The target is a winged helix-turn-helix domain-containing protein from Bacilli.

Target sequence: MTNSLIARVKSHLARYERLTASHQPTETIEIDGINVDKRARKVFVLEEEQFFTTKEFDLLVYLMEHPNQVLSKEQLFQQVWGMEIYGGDVATVVVHIKKIREKMKQTGSSPLYIETIWGSGYRFNQQK

Starting binder: MREILEGMSVSELVELIIFLLDTDDDDFWDVIKVVAEVLKDMAGDGDEQVKFLIDFVRDDDDDDD

The two are predicted to dock like this:
Amino acid sequence: MTNSLIARVKSHLARYERLTASHQPTETIEIDGINVDKRARKVFVLEEEQFFTTKEFDLLVYLMEHPNQVLSKEQLFQQVWGMEIYGGDVATVVVHIKKIREKMKQTGSSPLYIETIWGSGYRFNQQK
Amino acid sequence: MREILEGMSVSELVELIIFLLDTDDDDFWDVIKVVAEVLKDMAGDGDEQVKFLIDFVRDDDDDDD
């Protein structure tokens, strides 16, 4: 059995379990222990709310809406900061990714949710 | 190792510190701090992008939740 078939089964089971446990609102994103309420702009990591700044939140949501896709640092900057006066600066993206990773680790979780794809960018992993 | 870093350009040092931050590996933290110190000395106070990176490295080193 290939990893892709196992991952699809695990993803469906995780989604089902979350839907039946919480009666989730229509504006919610949930991937393997990360729960985002887009209307309230709240992030829960393993059911514990973590404070995200506006840009951290927007960056996380964009990544989670494109799971298992490699998104370049320039693309992420443009999508999250593209309405700002400041020109492209990948250092801003890197700093925010590090902050997001730290908040995901604070709850005792160690899954590699956001993976660095060297030479390309970042990928939000949806594995379980 | 500082002597090697001082032979690098500001842009090369910025790329290096970004690369090390992306590893998300605490074993590189001492190296990241040295790179940030060299970068601070070379870029001066007028480079706001470098300043933000240096400030982040300093805050993250002391920030323990």

Every structure and binding outcome here comes from computation, and none has been measured.

Binder F19 touches target W118, L21 meets V94 and K98, F56 covers V95, K98 and K99, and D60 sits near like-charged E102. How do F19Y, L21F, F56E and D60Y fare together?

Result: They are expected to reduce affinity, so the starting design remains the parent. No reliable binding pose emerges, perhaps partly because glutamate cannot replace the ring's nonpolar packing.

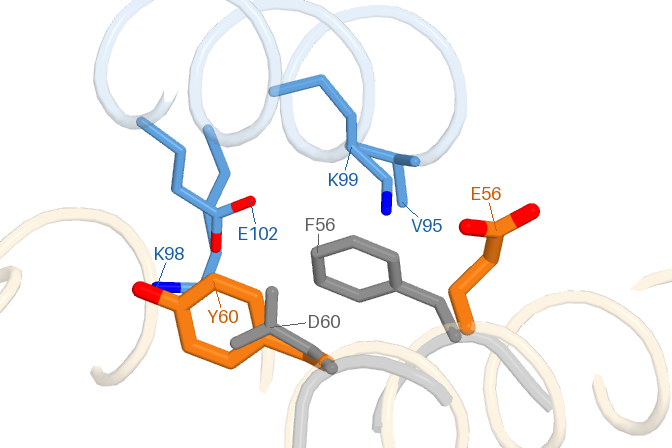
F56E and D60Y on the parent's pose near V95, K98, K99 and E102, with old side chains gray, new ones orange and target residues blue. Here and below, any dashes link polar atoms that lie close in one sampled model; the description keeps to bonds found in a majority of the models.

In binder helix 4, Q49 grazes target D89, while F56 rests on V95, K98 and K99. What follows from Q49N and F56Y?

Result: The pair is computed to be unfavorable. The candidate cannot be placed with confidence, leaving the cause unclear.

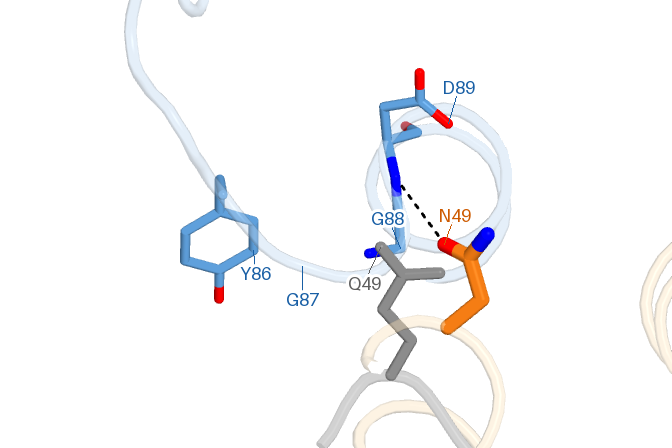
Q49N beside target Y86, G87, G88 and D89.

Binder L21 and F56 both touch target K98, along with V94 and V95 respectively. What do L21V and F56V do?

Result: These swaps are expected to hurt. The pose is uncertain, and short valines may not reach across the target helix.

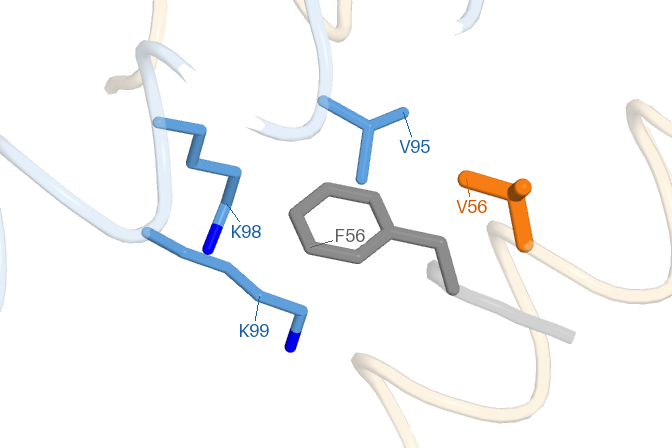
F56V with target V95, K98 and K99.

Binder D22, in helix 2, forms a salt bridge with target K73 and hydrogen bonds with T116 and Y122, while D60 lies near E102. What about D22R with D60E?

Result: Reduced affinity is expected, with no dependable pose. Arginine plausibly turns attraction to target K73 into repulsion.

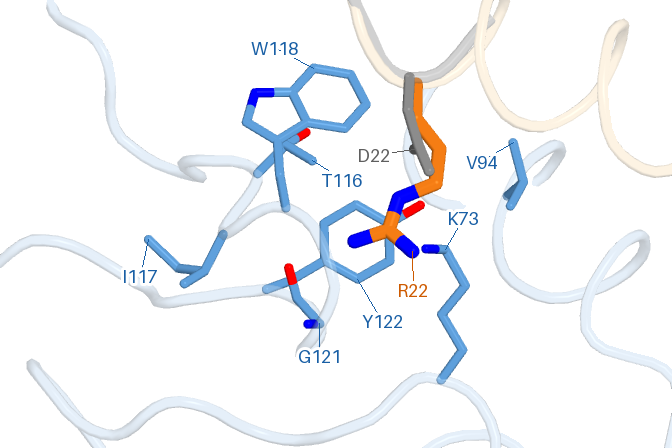
D22R on the parent's pose, near target K73, T116, W118 and Y122.

Binder Q49 only brushes target D89, and nearby F52 has no lasting target contact. How do Q49N and F52T compare with the parent?

Result: They are expected to enhance affinity greatly, and this candidate becomes the parent. N49 touches target A91 and hydrogen-bonds to its backbone, while T52 meets A91 and V95. Smaller side chains may let helix 4 settle closer, though neither swap is tested alone.

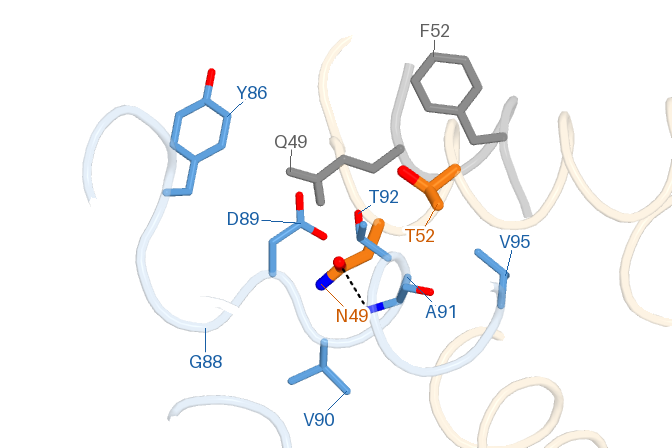
Q49N and F52T facing target D89, A91 and V95.

Binder D26, in helix 3, pairs with target K98, and L53 leans on A91. What is the effect of D26F and L53F?

Result: The combination is computed to be strongly unfavorable and yields no credible pose. A lost salt bridge and crowding at target A91 are both possible causes.

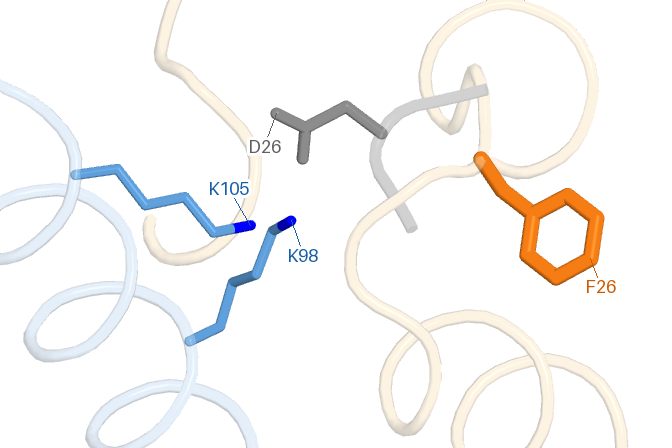
D26F on the parent's pose, beside target K98 and K105.

Binder I18 touches target V94, and the loop residue D24 forms salt bridges with target R101 and K105. What happens with I18Y and D24R?

Result: This is expected to hurt. Y18 spreads over target V90, A91 and V94, and hydrogen bonds appear elsewhere, but R24 trades the salt bridges for contact with target L112. That loss, with reduced packing by binder T23 and T52, may outweigh the gains.

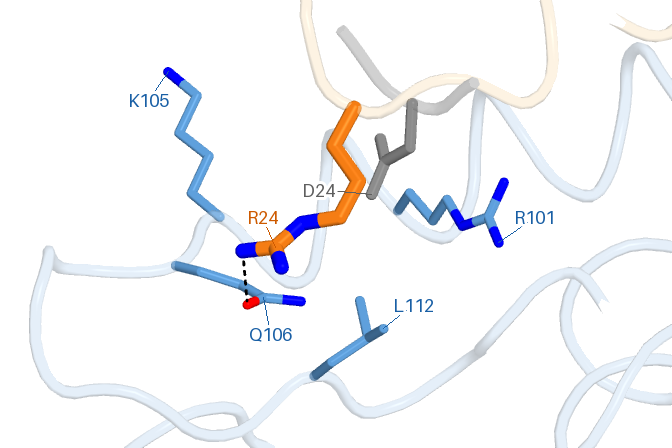
D24R among target R101, K105 and L112.

With binder F19 against target W118 and F56 against V95, K98 and K99, how do F19L and F56Y perform?

Result: They are computed to be unfavorable. Both positions keep their partners, and Y56 adds a hydrogen bond to target E102. Binder T52 gains one to target D89 but leaves V95. Poorer nonpolar packing may be responsible, though the contacts do not settle it.

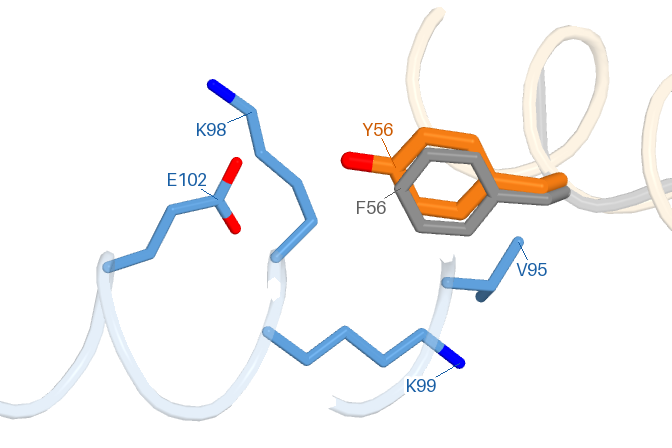
F56Y beside target V95, K98, K99 and E102.

Binder D22, D24 and D26 pair with target K73, R101, K105 and K98, and N49 bonds to the backbone of target A91. What comes of D22E, D24E, D26S and N49F?

Result: A large reduction in affinity is expected, and the pose is unresolved. Serine lacks the charge and phenylalanine the hydrogen-bonding side chain, so several polar links probably fail together.

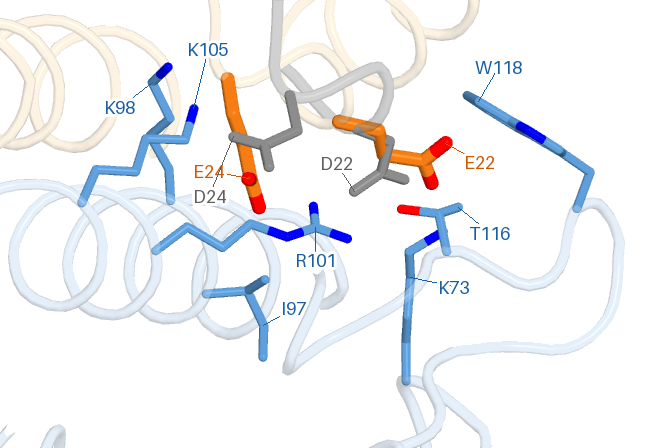
D22E and D24E on the parent's pose, near target K73, K98, R101 and K105.

Binder D22 nestles among target K73, T116, W118 and Y122, while F56 covers V95, K98 and K99. How does a candidate with D22G and F56I fare?

Result: The swaps are expected to hurt badly, and no convincing complex forms. Glycine removes the carboxylate and may loosen helix 2, while isoleucine may cover less surface than the ring.

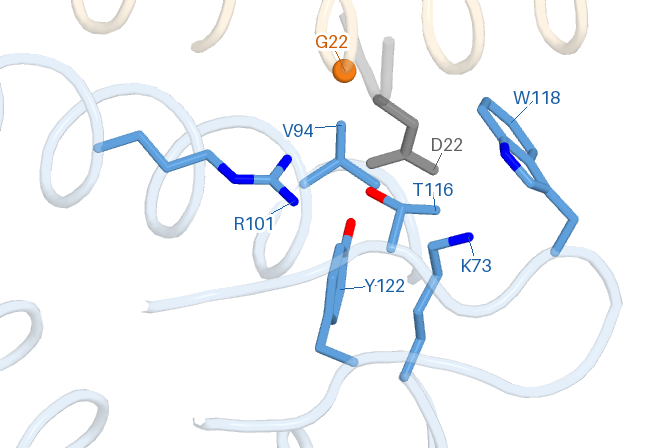
D22G on the parent's pose, with target K73, T116, W118 and Y122.

What if those same binder residues, facing target K73 and V95 respectively, undergo D22L and F56M?

Result: This candidate is computed to be highly unfavorable, again without a reliable pose. Leucine is close to aspartate in size, suggesting that bulk cannot replace charge, although F56M may share the blame.

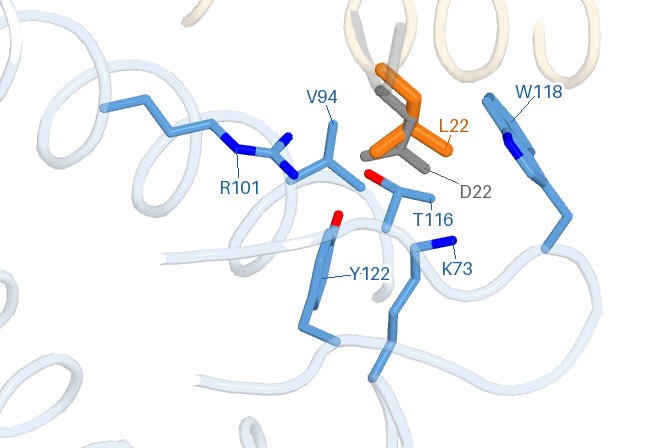
D22L on the parent's pose, amid target K73, T116, W118 and Y122.

In binder helix 4, E48 contacts target Y86 and D60 lies close to E102. What do E48P and D60E bring?

Result: They are expected to help, and both pass into the new parent. P48 skims target D89, E60 stays near like-charged E102, and binder T52 gains a hydrogen bond to D89. That bond also appears in losing candidates, so the contacts do not readily explain the gain.

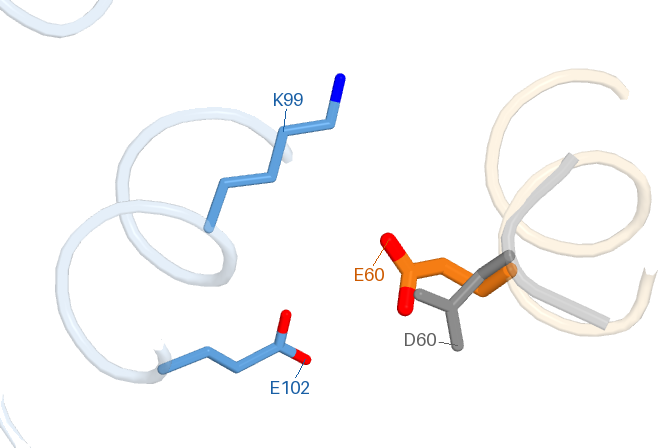
D60E near target K99 and E102.

Binder F19 touches target W118, while T52 bonds to D89 and fits against A91, T92 and V95. What follows from F19L and T52Y?

Result: The pair is expected to reduce affinity sharply. No trustworthy pose is found, possibly because the snug site at binder position 52 has little room for an aromatic ring.

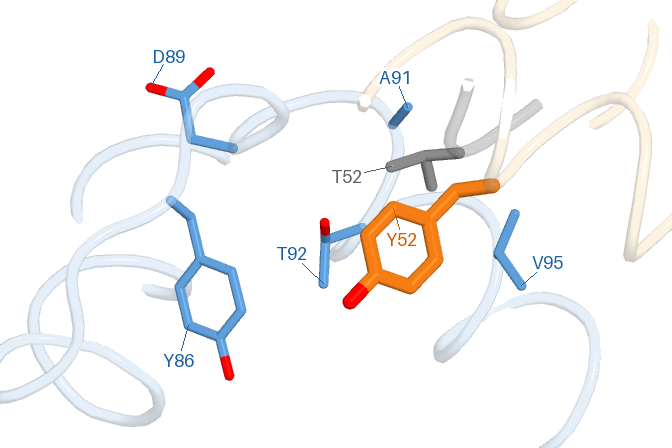
T52Y with target D89, A91, T92 and V95.

Binder D22 and D26 form salt bridges with target K73 and K98 respectively. How do D22E and D26E, each one carbon longer, compare?

Result: The lengthening is computed to be unfavorable. E22 keeps its salt bridge and hydrogen bonds, but E26 loses target K98 and merely grazes K105. Reach therefore seems to matter as well as charge.

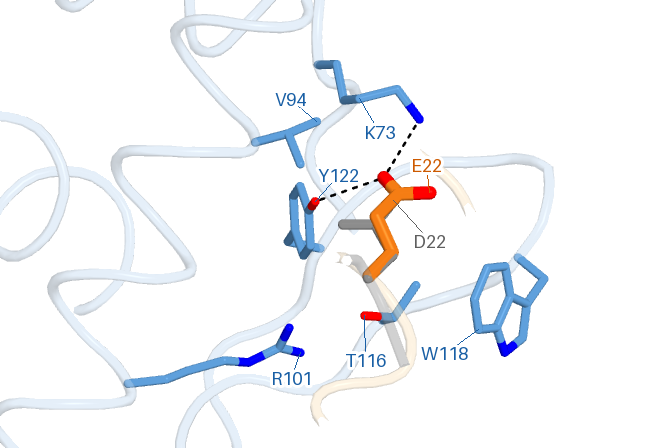
D22E among target K73, R101, T116, W118 and Y122.

Binder I18 rests on target V94, while V35, D59 and D65 make no consistent target contact. What is the effect of I18M, V35A, D59E and D65Q?

Result: The set is computed to be favorable and becomes the parent. M18 spans target V90, A91 and V94, and E59 forms a salt bridge with target K99. A35 and Q65 stay uninvolved, so the longer reach at positions 18 and 59 is the likeliest explanation.

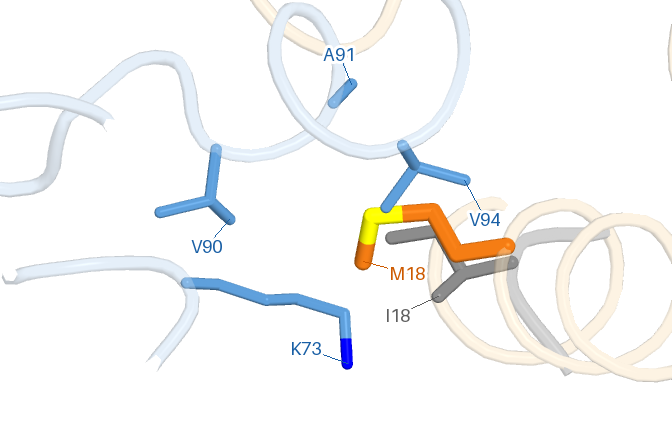
I18M beside target V90, A91 and V94.

Binder D24 now pairs with target K98, R101 and K105, and T52 hydrogen-bonds to D89. What happens with D24W and T52V?

Result: Together they are expected to hurt. W24 lies against target K98, R101 and E102 without salt bridges, and V52 keeps A91 and V95 but cannot bond to D89. Binder D26 also loses target K98. A new bridge from binder E60 to target K99 apparently fails to compensate.

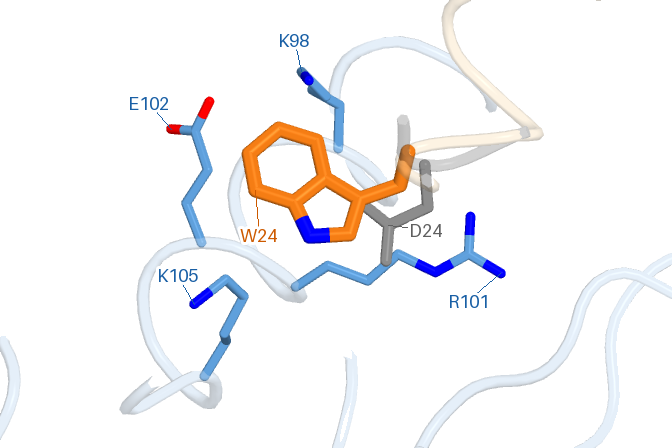
D24W with target K98, R101, E102 and K105.

Binder F19 meets target W118, D24 pairs with K98, R101 and K105, F56 covers V95, and E60 neighbors E102. How do F19Y, D24N, F56L and E60R fare?

Result: They are expected to reduce affinity greatly, leaving no well-defined pose. Neutralizing D24 and shrinking F56 may cost more than any relief of repulsion at target E102.

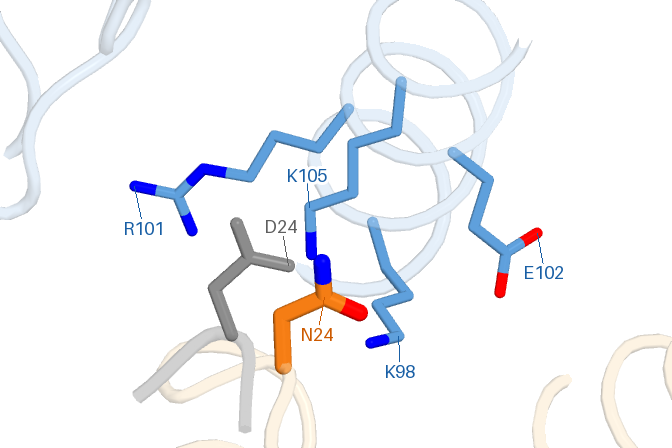
D24N on the parent's pose, near target K98, R101, E102 and K105.

The best design carries I18M, V35A, E48P, Q49N, F52T, D59E, D60E and D65Q, and is predicted to bind far better than the start: MREILEGMSVSELVELIMFLLDTDDDDFWDVIKVAAEVLKDMAGDGDPNVKTLIDFVREEDDDDQ

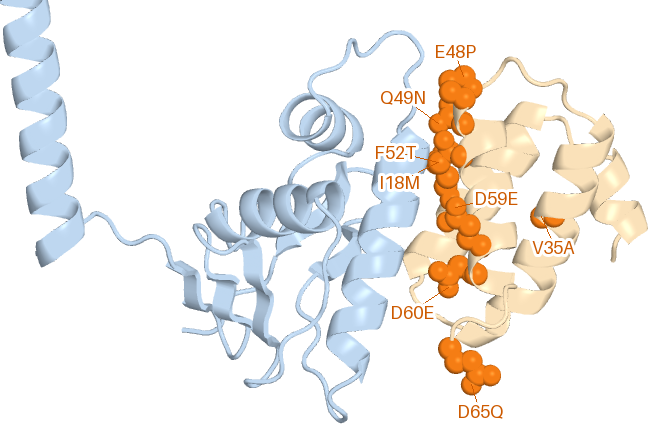
The final complex, with the target pale blue, the binder pale orange and changed side chains as orange spheres.

The predictions favor acidic binder residues facing the target's basic ones: D22 at K73, D24 at K98, R101 and K105, D26 at K98, and E59 at K99. They also favor nonpolar M18, L21, L53 and F56 along the target helix from V90 to K99, with F19 on target W118. Near target D89 and A91, the preferred binder side chains are small and able to hydrogen-bond, as N49 and T52 are.

Because swaps always come in groups, single-position lessons remain inferences. The predictions nonetheless argue against removing the negative charge at binder positions 22, 24 or 26, lengthening those aspartates, placing aromatic rings at 49 or 52, or replacing F19 or F56.